Interviewer: The binder, an antibody Fv, covers a largely helical surface on a DUF5082 domain-containing protein from Clostridium, where charged side chains surround hydrophobic patches.

The target is: MGDKEYYKTKMVEYEKARDKLASYKEELDRYLDSCRTDFKDFNTVYEASYNLQGEVMDNFNYKSEDFSKEVNQLFGKIEDDISIIDNQRAEADELYNKYRQLYEEACECDN

The starting design is: VH: QVQLQQSGTELVMPGASVKMSCKASGYTFTDYDMHWVKQRPGQGLEWIGSIYPGKGKTSHNEKFKGKATLTVDESSSTAYMQLSSLTSEDSAVYFCSRVDPPLGVADYWGQGTSVTVSS VL: DIVLTQSPAILSVSPGERVSFSCRASQNVYQLLHWYQQRTNESPRLIIKYDDMLESGIPSRFSGSGSGTDFTLSINSVESEDIADYYCQQSTYDPTTFGGGTKLELK

Predicted structure:
């Protein structure tokens, strides 16, 4: 494989990797937004029940606190995954630009 | 042409240490991570750790902390792994591999160094 | 740590058959899932990277696919030279991990 062909191959591979990682990041962003909206709606219901008393309220408050803890853990995991994937996407984009420049320089030498 | 040339077979006594090498050529040594992988006879691949030659930054599988020490010599484009306090569990083939730092894929592998710990 | 479970441990096939290798991750590893071939007494060789991208020099009978936690390596017509152990690797999460492997053998 000559240098020009090698550079083009690497350029295309990193472009594809970058674009797939970008698609996953967008999907996770949308999923996180959806989860935050649902959690906001849950909190509205919780506030509406705030004036209830007795055994029903005690059981509701206990389950609500557990659910909120689980939801916050989910938000944290999604945010961590977004950060990981975006860093990998940025690194792939950097390598794409490196090999695009190398390929373009190799093409200029042929002219 | 990318090439990873590993040092030769080692036959050692229990409790000893061994240091093996992986000489890289055909690419810019400091642009890629170097990974080390263990394979016991008839068994799968197990990641030991990695070193980034430009900074000497290392990462280890927790199982191999204290067992494996990773170093590099930039001037000779050579990576090293030292295994200490050898037992029969350390008898294996050890591979070095070049890994694409952003994406973590091992695109070139050395031929392996066989270590036999005999009692 | 991310556990990659490969199944089955052994695949026995006749030449020309289509075969599929399974790799299941303990959580979503997105696309940073790679496949390696290791023939007897040889080093591993990269065959598929980033889930479905064929490495240069690898025959087109090999393909990769997957989503979420389930990934598949396929050979559409097995040849005798394909007899080897096959491993998946994830590189999304530290530490990087390998599957336990699947041995391909001829009947």
């Amino acid at each position: 494989m000559g240098d020009k062909e090698y550079y083009k191959t690497k350029m295309v591979e990193y472009e594809k990797a970058r674009d797939k990682l970008a698609s996953y990041k967008e999907e996770l962003d949308r999923y996180l937004d959806s989860c935050r909206t649902d959690f906001k709606d849950f909190n509205t219901v919780y506030e509406a029940s705030y004036n209830l008393q007795g055994e029903v309220m005690d059981n509701f408050n206990y389950k609500s606190e557990d659910f909120s803890k689980e939801v916050n853990q989910l938000f944290g995991k999604i945010e961590d995954d977004i950060s990981i994937i975006d860093n990998q996407r940025a690194e792939a984009d950097e390598l794409y630009n490196k090999y695009r420049q190398l390929y373009e320089e190799a093409c200029e030498c042929d002219n | 042409q990318v090439q990873l040339q590993q040092s030769g077979t080692e036959l050692v006594m229990p409790g000893a240490s061994v240091k093996m090498s992986c000489k890289a050529s055909g690419y810019t040594f400091t642009d890629y991570d170097m990974h080390w992988v263990k394979q016991r006879p008839g068994q799968g691949l197990e990641w030991i750790g990695s070193i980034y030659p430009g900074k000497g930054k290392t990462s280890h599988n927790e199982k191999f902390k204290g067992k494996a020490t990773l170093t590099v010599d930039e001037s000779s484009s050579t990576a090293y792994m030292q295994l200490s306090s050898l037992t029969s569990e350390d008898s294996a083939v050890y591979f070095c591999s070049r890994v694409d730092p952003p994406l973590g894929v091992a695109d070139y592998w050395g031929q392996g160094t066989s270590v036999t710990v005999s009692s | 740590d991310i556990v990659l479970t490969q199944s089955p441990a052994i695949l026995s096939v006749s030449p020309g058959e289509r075969v599929s290798f399974s790799c299941r991750a303990s959580q979503n590893v997105y696309q940073l899932l790679h496949w390696y071939q290791q023939r007897t007494n040889e080093s591993p060789r990269l065959i598929i990277k980033y889930d479905d991208m064929l490495e240069s020099g690898i025959p087109s009978r090999f393909s990769g696919s997957g989503s979420g936690t389930d990934f598949t390596l396929s050979i559409n017509s097995v040849e005798s030279e394909d007899i080897a152990d096959y491993y998946c690797q994830q590189s999304t999460y530290d530490p990087t991990t390998f599957g336990g492997g699947t041995k391909l053998e001829l009947k």

How should we read the results?

Designer: Every structure and effect is computed, with no experimental confirmation. Binder residues carry HC or LC for heavy or light chain, numbered sequentially along each, and unlabelled residues are the target's. Each variant is built on, and compared with, the best design so far.

Interviewer: Do HC Tyr32 to Leu and LC Tyr93 to Met sacrifice binding strength?

Designer: Yes, predicted strength falls sharply, and no reliable pose emerges. HC Tyr32 only grazes Tyr99, but LC Tyr93 hydrogen-bonds to Asp81 and rests on Ile84. Methionine cannot donate that bond, which may matter, though either substitution could be responsible.

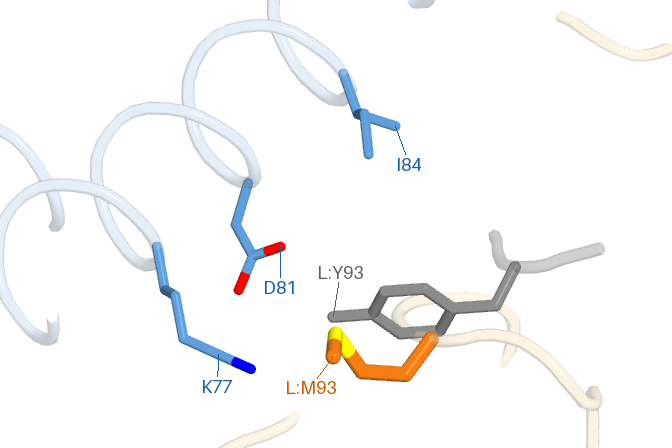
LC Tyr93 to Met near Lys77, Asp81 and Ile84, with the old side chain gray, the new one orange and target residues blue. Dashes in these pictures mark polar contacts in a single prediction; only those that persist from model to model count as bonds in the text.

Interviewer: Do LC Leu32 to Ile and LC Ser56 to Ile leave binding intact?

Designer: Yes, and they improve predicted binding, so both are kept. LC position 32 trades Gln88 for the hydrophobic Leu21, while LC position 56 goes from brushing Met1 to packing against Thr9. Better nonpolar contact at either site could explain the gain.

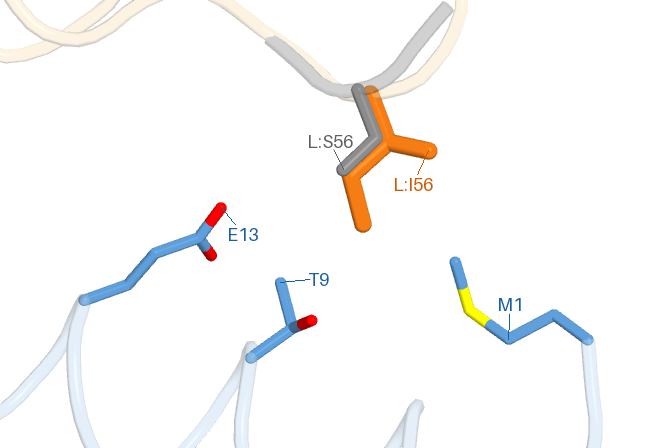
LC Ser56 to Ile beside Met1, Thr9 and Glu13.

Interviewer: LC Ile32 to Tyr with LC Tyr93 to Arg would impair recognition of the target. True?

Designer: True, predicted recognition is severely impaired, with no dependable pose. A bulky ring may not fit where LC Ile32 meets Leu21. Arginine could in principle pair with Asp81, but lacks the ring that LC Tyr93 lays against Asp81 and Ile84.

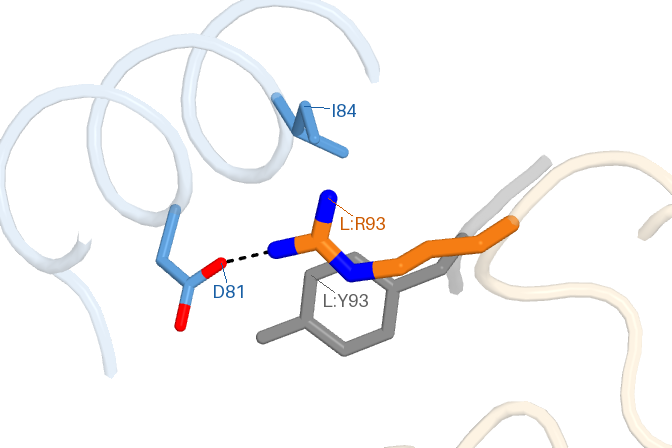
LC Tyr93 to Arg beside Asp81 and Ile84.

Interviewer: Does LC Tyr50 to Phe sacrifice strength?

Designer: No, predicted strength is preserved, though the substitution is not adopted here. Either ring lies against Ala17 and Leu21. A backbone hydrogen bond to Lys20 drops out, but the hydroxyl appears dispensable.

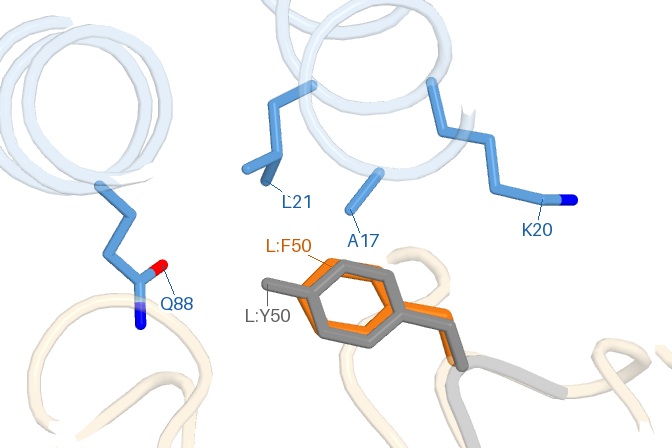
LC Tyr50 to Phe among Ala17, Lys20, Leu21 and Gln88.

Interviewer: Do HC Leu103 to Tyr, LC Tyr30 to His, LC Tyr50 to Ser and LC Asp52 to Glu leave binding intact?

Designer: No, modelled binding is badly impaired and the pose changes. LC position 30 abandons Tyr24, Leu28, Asp81 and Ile85 for Met1 and Thr9, and HC position 103 leaves Tyr14 for Val12 and Glu15. LC Ser50 loses the ring's packing. LC Glu52 forms salt bridges with Lys16 and Lys20, which apparently cannot compensate.

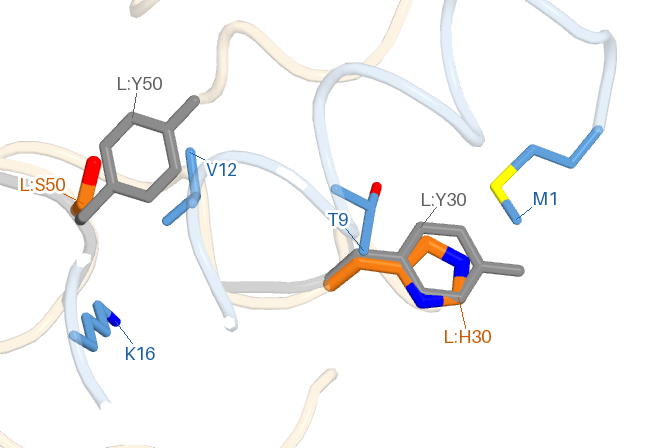
LC Tyr30 to His and LC Tyr50 to Ser near Met1, Thr9, Val12 and Lys16, with the earlier binder superimposed.

Interviewer: HC Asp100 to Val, HC Val105 to Ile, LC Gln31 to Gly and LC Tyr50 to Phe would impair recognition. True?

Designer: Not true; predicted recognition improves, and all four carry forward. HC position 100 gives up its Lys10 salt bridge and Tyr14 hydrogen bond, LC position 31 loosens its contact with Tyr24, and LC Phe50 stays on Ala17. HC position 105 has no stable contact either way. Meanwhile HC Pro102, HC Leu103 and LC Ile32 settle against Gln88. That repacking may help, but no single substitution can take the credit.

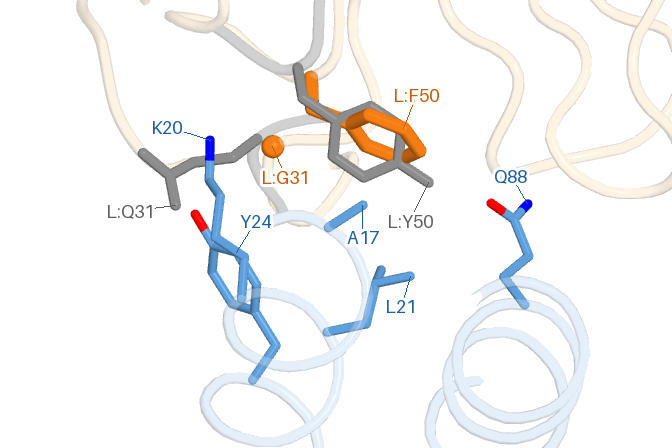
LC Tyr50 to Phe and LC Gln31 to Gly near Ala17, Lys20, Leu21, Tyr24 and Gln88.

Interviewer: Do HC Leu103 to Asn and LC Ile56 to Leu sacrifice strength?

Designer: Yes, predicted strength drops, and the binder sits differently. The polar HC Asn103 hydrogen-bonds to Glu15 instead of packing against Tyr14 and Gln88. LC Leu56 keeps none of isoleucine's hold on Met1, Thr9, Lys10 and Glu13. Either loss could unseat the binder.

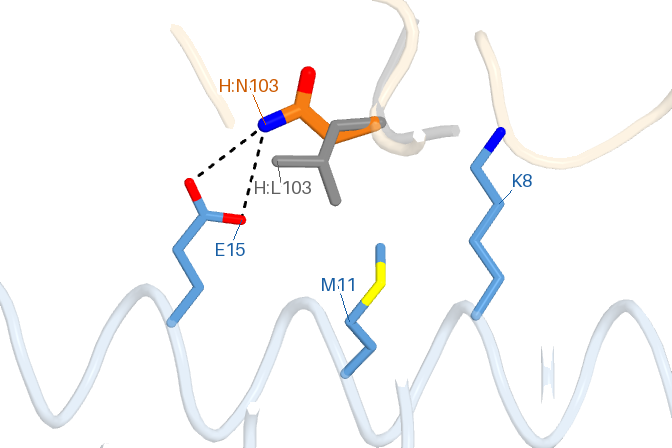
HC Leu103 to Asn near Lys8, Met11 and Glu15, with the earlier binder superimposed.

Interviewer: Do HC Pro102 to Phe and HC Leu103 to Ile leave binding intact?

Designer: No, they impair computed binding. HC Phe102 keeps proline's partners, Gln88 and Glu91, adding Asn87 and a backbone hydrogen bond to Gln88. HC Ile103 leaves Tyr14 for Glu91 and Ala92. The contacts give no clear cause, although proline's rigidity may help shape this CDR-H3 loop.

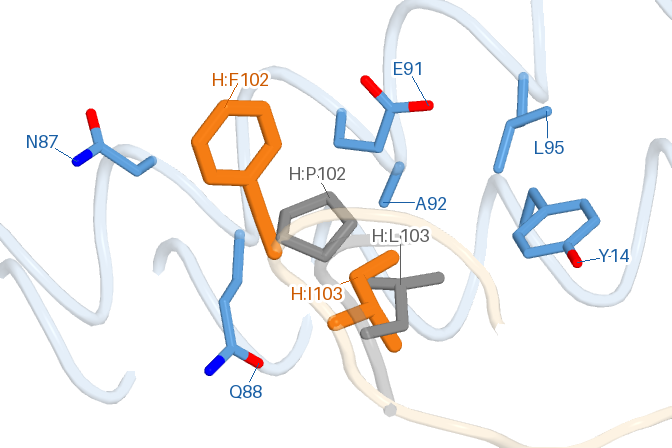
HC Pro102 to Phe and HC Leu103 to Ile near Tyr14, Asn87, Gln88, Glu91 and Ala92.

Interviewer: HC Val100 to Ser, HC Pro101 to Ala, LC Phe50 to Tyr and LC Thr92 to Asn would impair recognition. True?

Designer: True, predicted recognition suffers greatly, in another pose. Both HC positions lose their light contacts, and LC position 92 drifts from Ile84 and Gln88 toward Glu5, Lys8 and Thr9. LC Tyr50 leaves Ala17 and hydrogen-bonds to Glu15. Tyrosine was tolerated there earlier, so the combination is the likelier problem.

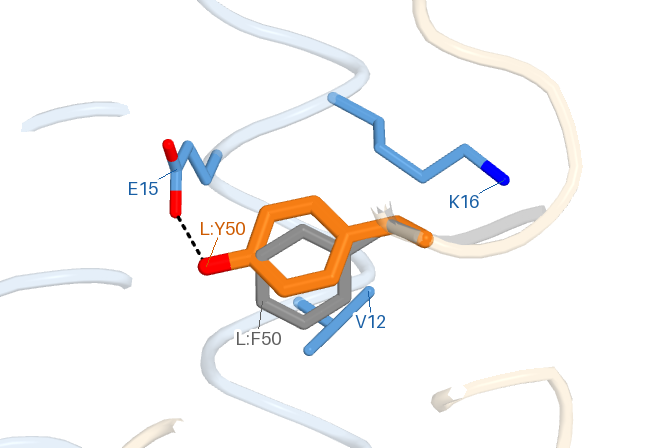
LC Phe50 to Tyr near Val12, Glu15 and Lys16, with the earlier binder superimposed.

Interviewer: Do LC Ile32 to Ser, LC Phe50 to Tyr, LC Glu55 to Leu and LC Ile56 to Ser sacrifice strength?

Designer: Yes, the predicted loss is large, and the binder relocates. The serines give up the isoleucines' packing, on Leu21 and Gln88 and around Met1 and Thr9. LC Tyr50 again finds Glu15. LC Leu55 removes a like charge near Glu13, but any benefit seems swamped.

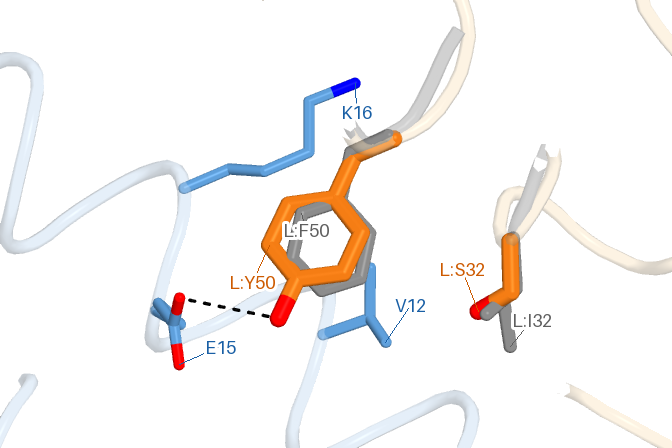
LC Phe50 to Tyr and LC Ile32 to Ser near Val12, Glu15 and Lys16, with the earlier binder superimposed.

Interviewer: Does HC Ala106 to Gly leave binding intact?

Designer: Yes, predicted binding is essentially untouched, and alanine stays. Neither residue makes lasting contact with the target, and HC Val100 picks up Glu91 without evident benefit.

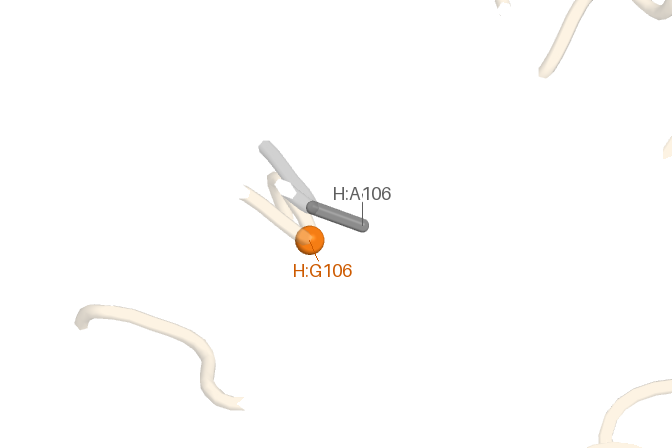
HC Ala106 to Gly, with no target residue near enough to draw.

Interviewer: HC Val100 to Gly, LC Gly31 to Gln, LC Phe50 to Tyr and LC Ile56 to Ser would impair recognition. True?

Designer: True, modelled recognition is impaired as the pose shifts. LC Gln31 and LC Tyr50 engage Val12 and Lys16, the tyrosine also reaching Glu15. HC Gly100 and LC Ser56 lose touch with the target, and CDR-H3 releases Gln88 and Glu91. The new hydrogen bonds seem a poor trade for that packing.

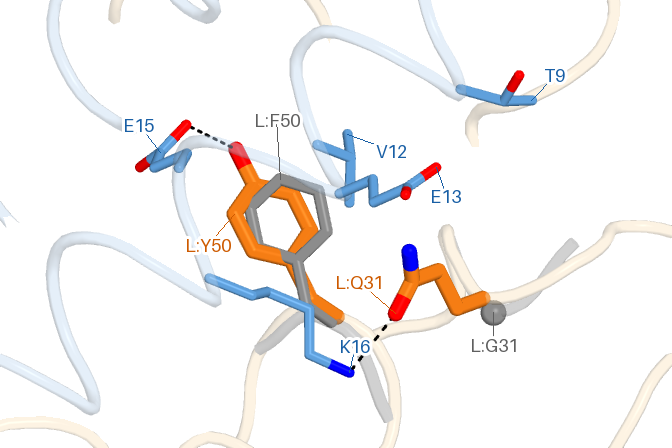
LC Phe50 to Tyr and LC Gly31 to Gln near Val12, Glu15 and Lys16, with the earlier binder superimposed.

Interviewer: Does LC Lys49 to Phe sacrifice strength?

Designer: No, predicted strength holds, and lysine stays. This framework position loses its Glu13 salt bridge but still packs there. It also stops placing a positive charge near Lys10, which now pairs with LC Glu55. These effects may cancel.

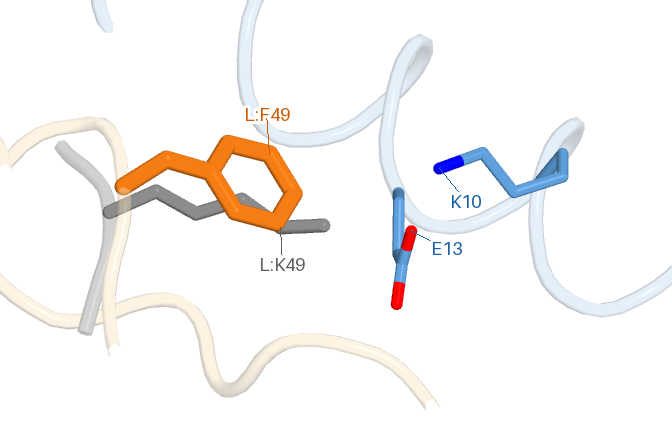
LC Lys49 to Phe beside Lys10 and Glu13.

Interviewer: Does LC Ser91 to Gly leave binding intact?

Designer: Yes, and predicted binding improves, so glycine is kept. Its backbone hydrogen bond to Gln88 persists, while the neighbors rearrange. HC Val100 now packs against Tyr14, HC Pro102 against Leu95 and HC Leu103 against Leu21, as packing on Gln88 recedes. Removing the side chain probably lets CDR-H3 settle onto more hydrophobic partners.

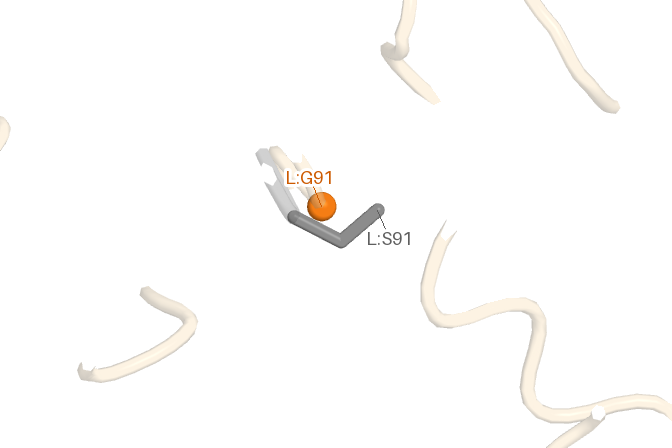
LC Ser91 to Gly, with no target residue near enough to draw.

Interviewer: HC Val100 to Asp would impair recognition. True?

Designer: Not true; predicted recognition stays steady, and valine remains. Aspartate also lies against Tyr14 and adds a hydrogen bond to it, so the site appears to accept either chemistry.

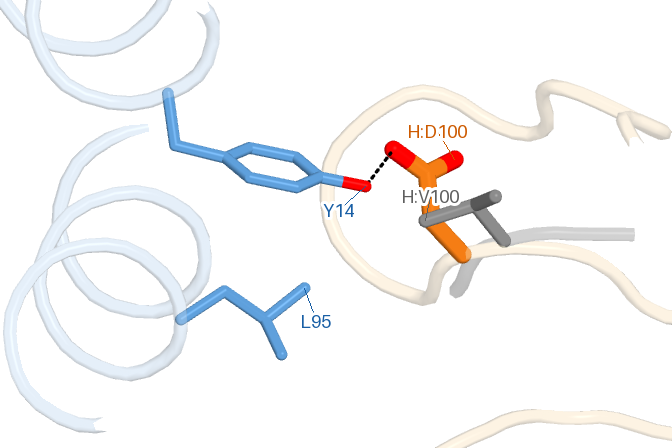
HC Val100 to Asp beside Tyr14 and Leu95.

Interviewer: Do HC Leu103 to Ser and LC Tyr93 to Trp sacrifice strength?

Designer: Yes, predicted strength falls steeply. HC Ser103 loses the Leu21 packing and the backbone bond to Gln88. LC Trp93 still covers Asp81 and Ile84, but lacks the tyrosine's hydrogen bonds to Lys77 and Asp81. Both losses plausibly contribute.

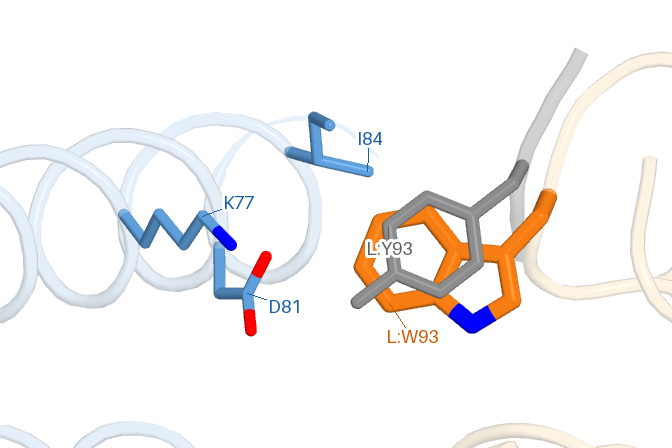
LC Tyr93 to Trp beside Lys77, Asp81 and Ile84.

Interviewer: Do LC Tyr30 to Thr, LC Gly31 to Leu, LC Phe50 to Thr and LC Asp52 to Pro leave binding intact?

Designer: No, computed binding is far weaker, with no credible pose. They remove the rings that meet Tyr24, add bulk beside it, and eliminate the acid that pairs with Lys20. Their separate costs are unknown.

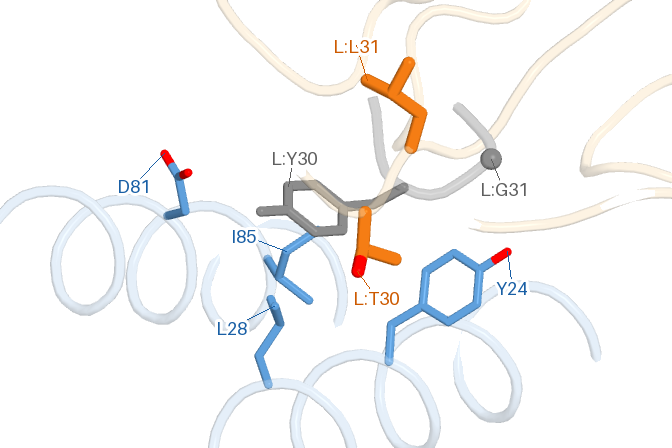
LC Tyr30 to Thr and LC Gly31 to Leu near Tyr24, Leu28, Asp81 and Ile85.

Interviewer: LC Tyr30 to Gly would impair recognition. True?

Designer: True, and the predicted damage is large. The tyrosine packs against Tyr24, Leu28, Asp81 and Ile85 and hydrogen-bonds to Asp81, whereas glycine merely skims Lys20 and Tyr24. Even the distant salt bridge from HC Asp31 to Lys98 disappears, suggesting that this ring anchors the whole interface.

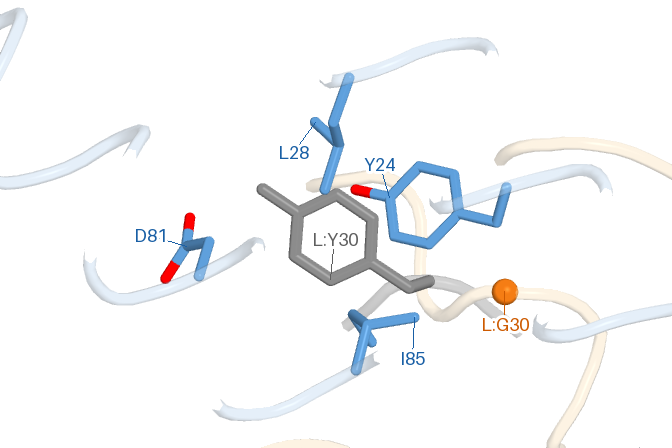
LC Tyr30 to Gly beside Tyr24, Leu28, Asp81 and Ile85.

Interviewer: Which design comes out best overall?

Designer: The one carrying HC Val100 and HC Ile105 with LC Gly31, LC Ile32, LC Phe50, LC Ile56 and LC Gly91. It is predicted to bind far better than the start, through a confidently modelled interface.

Its sequence is: VH: QVQLQQSGTELVMPGASVKMSCKASGYTFTDYDMHWVKQRPGQGLEWIGSIYPGKGKTSHNEKFKGKATLTVDESSSTAYMQLSSLTSEDSAVYFCSRVVPPLGIADYWGQGTSVTVSS VL: DIVLTQSPAILSVSPGERVSFSCRASQNVYGILHWYQQRTNESPRLIIKFDDMLEIGIPSRFSGSGSGTDFTLSINSVESEDIADYYCQQGTYDPTTFGGGTKLELK

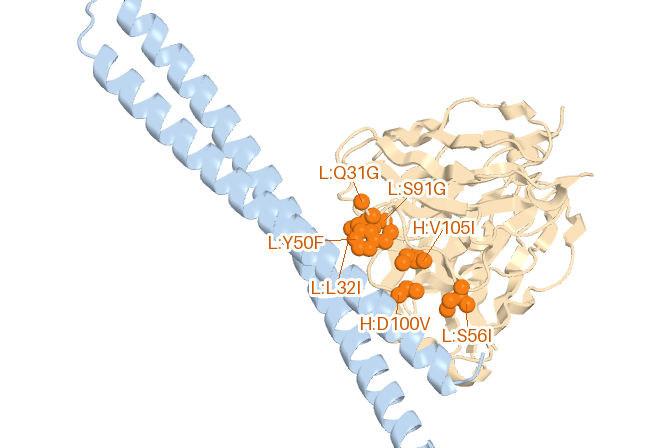
The final complex, with the target pale blue, the binder pale orange and side chains that differ from the start as orange spheres.

Interviewer: What does this target want from a binder?

Designer: The predictions favor tyrosine at LC position 30, combining packing around Tyr24, Leu28 and Ile85 with a hydrogen bond to Asp81. They also favor an aromatic ring at LC position 50 over Ala17 and Leu21, and a side-chain-free glycine at LC position 91.

Support for the rest comes from combined substitutions: LC Tyr93 bonding to Lys77 and Asp81, hydrophobic LC Ile32 and HC Leu103 against Leu21, LC Ile56 by Met1 and Thr9, and HC Pro102 on Glu91 and Leu95. Salt bridges from LC Asp52 to Lys20 and HC Asp31 to Lys98 complete the modelled interface, while LC position 49 and HC positions 100 and 106 allow some latitude.

Avoid stripping away the rings or swapping hydrophobic packing for small polar side chains. New hydrogen bonds around Glu15 and Lys16 are no substitute, since here they accompany displaced poses and weaker predicted binding.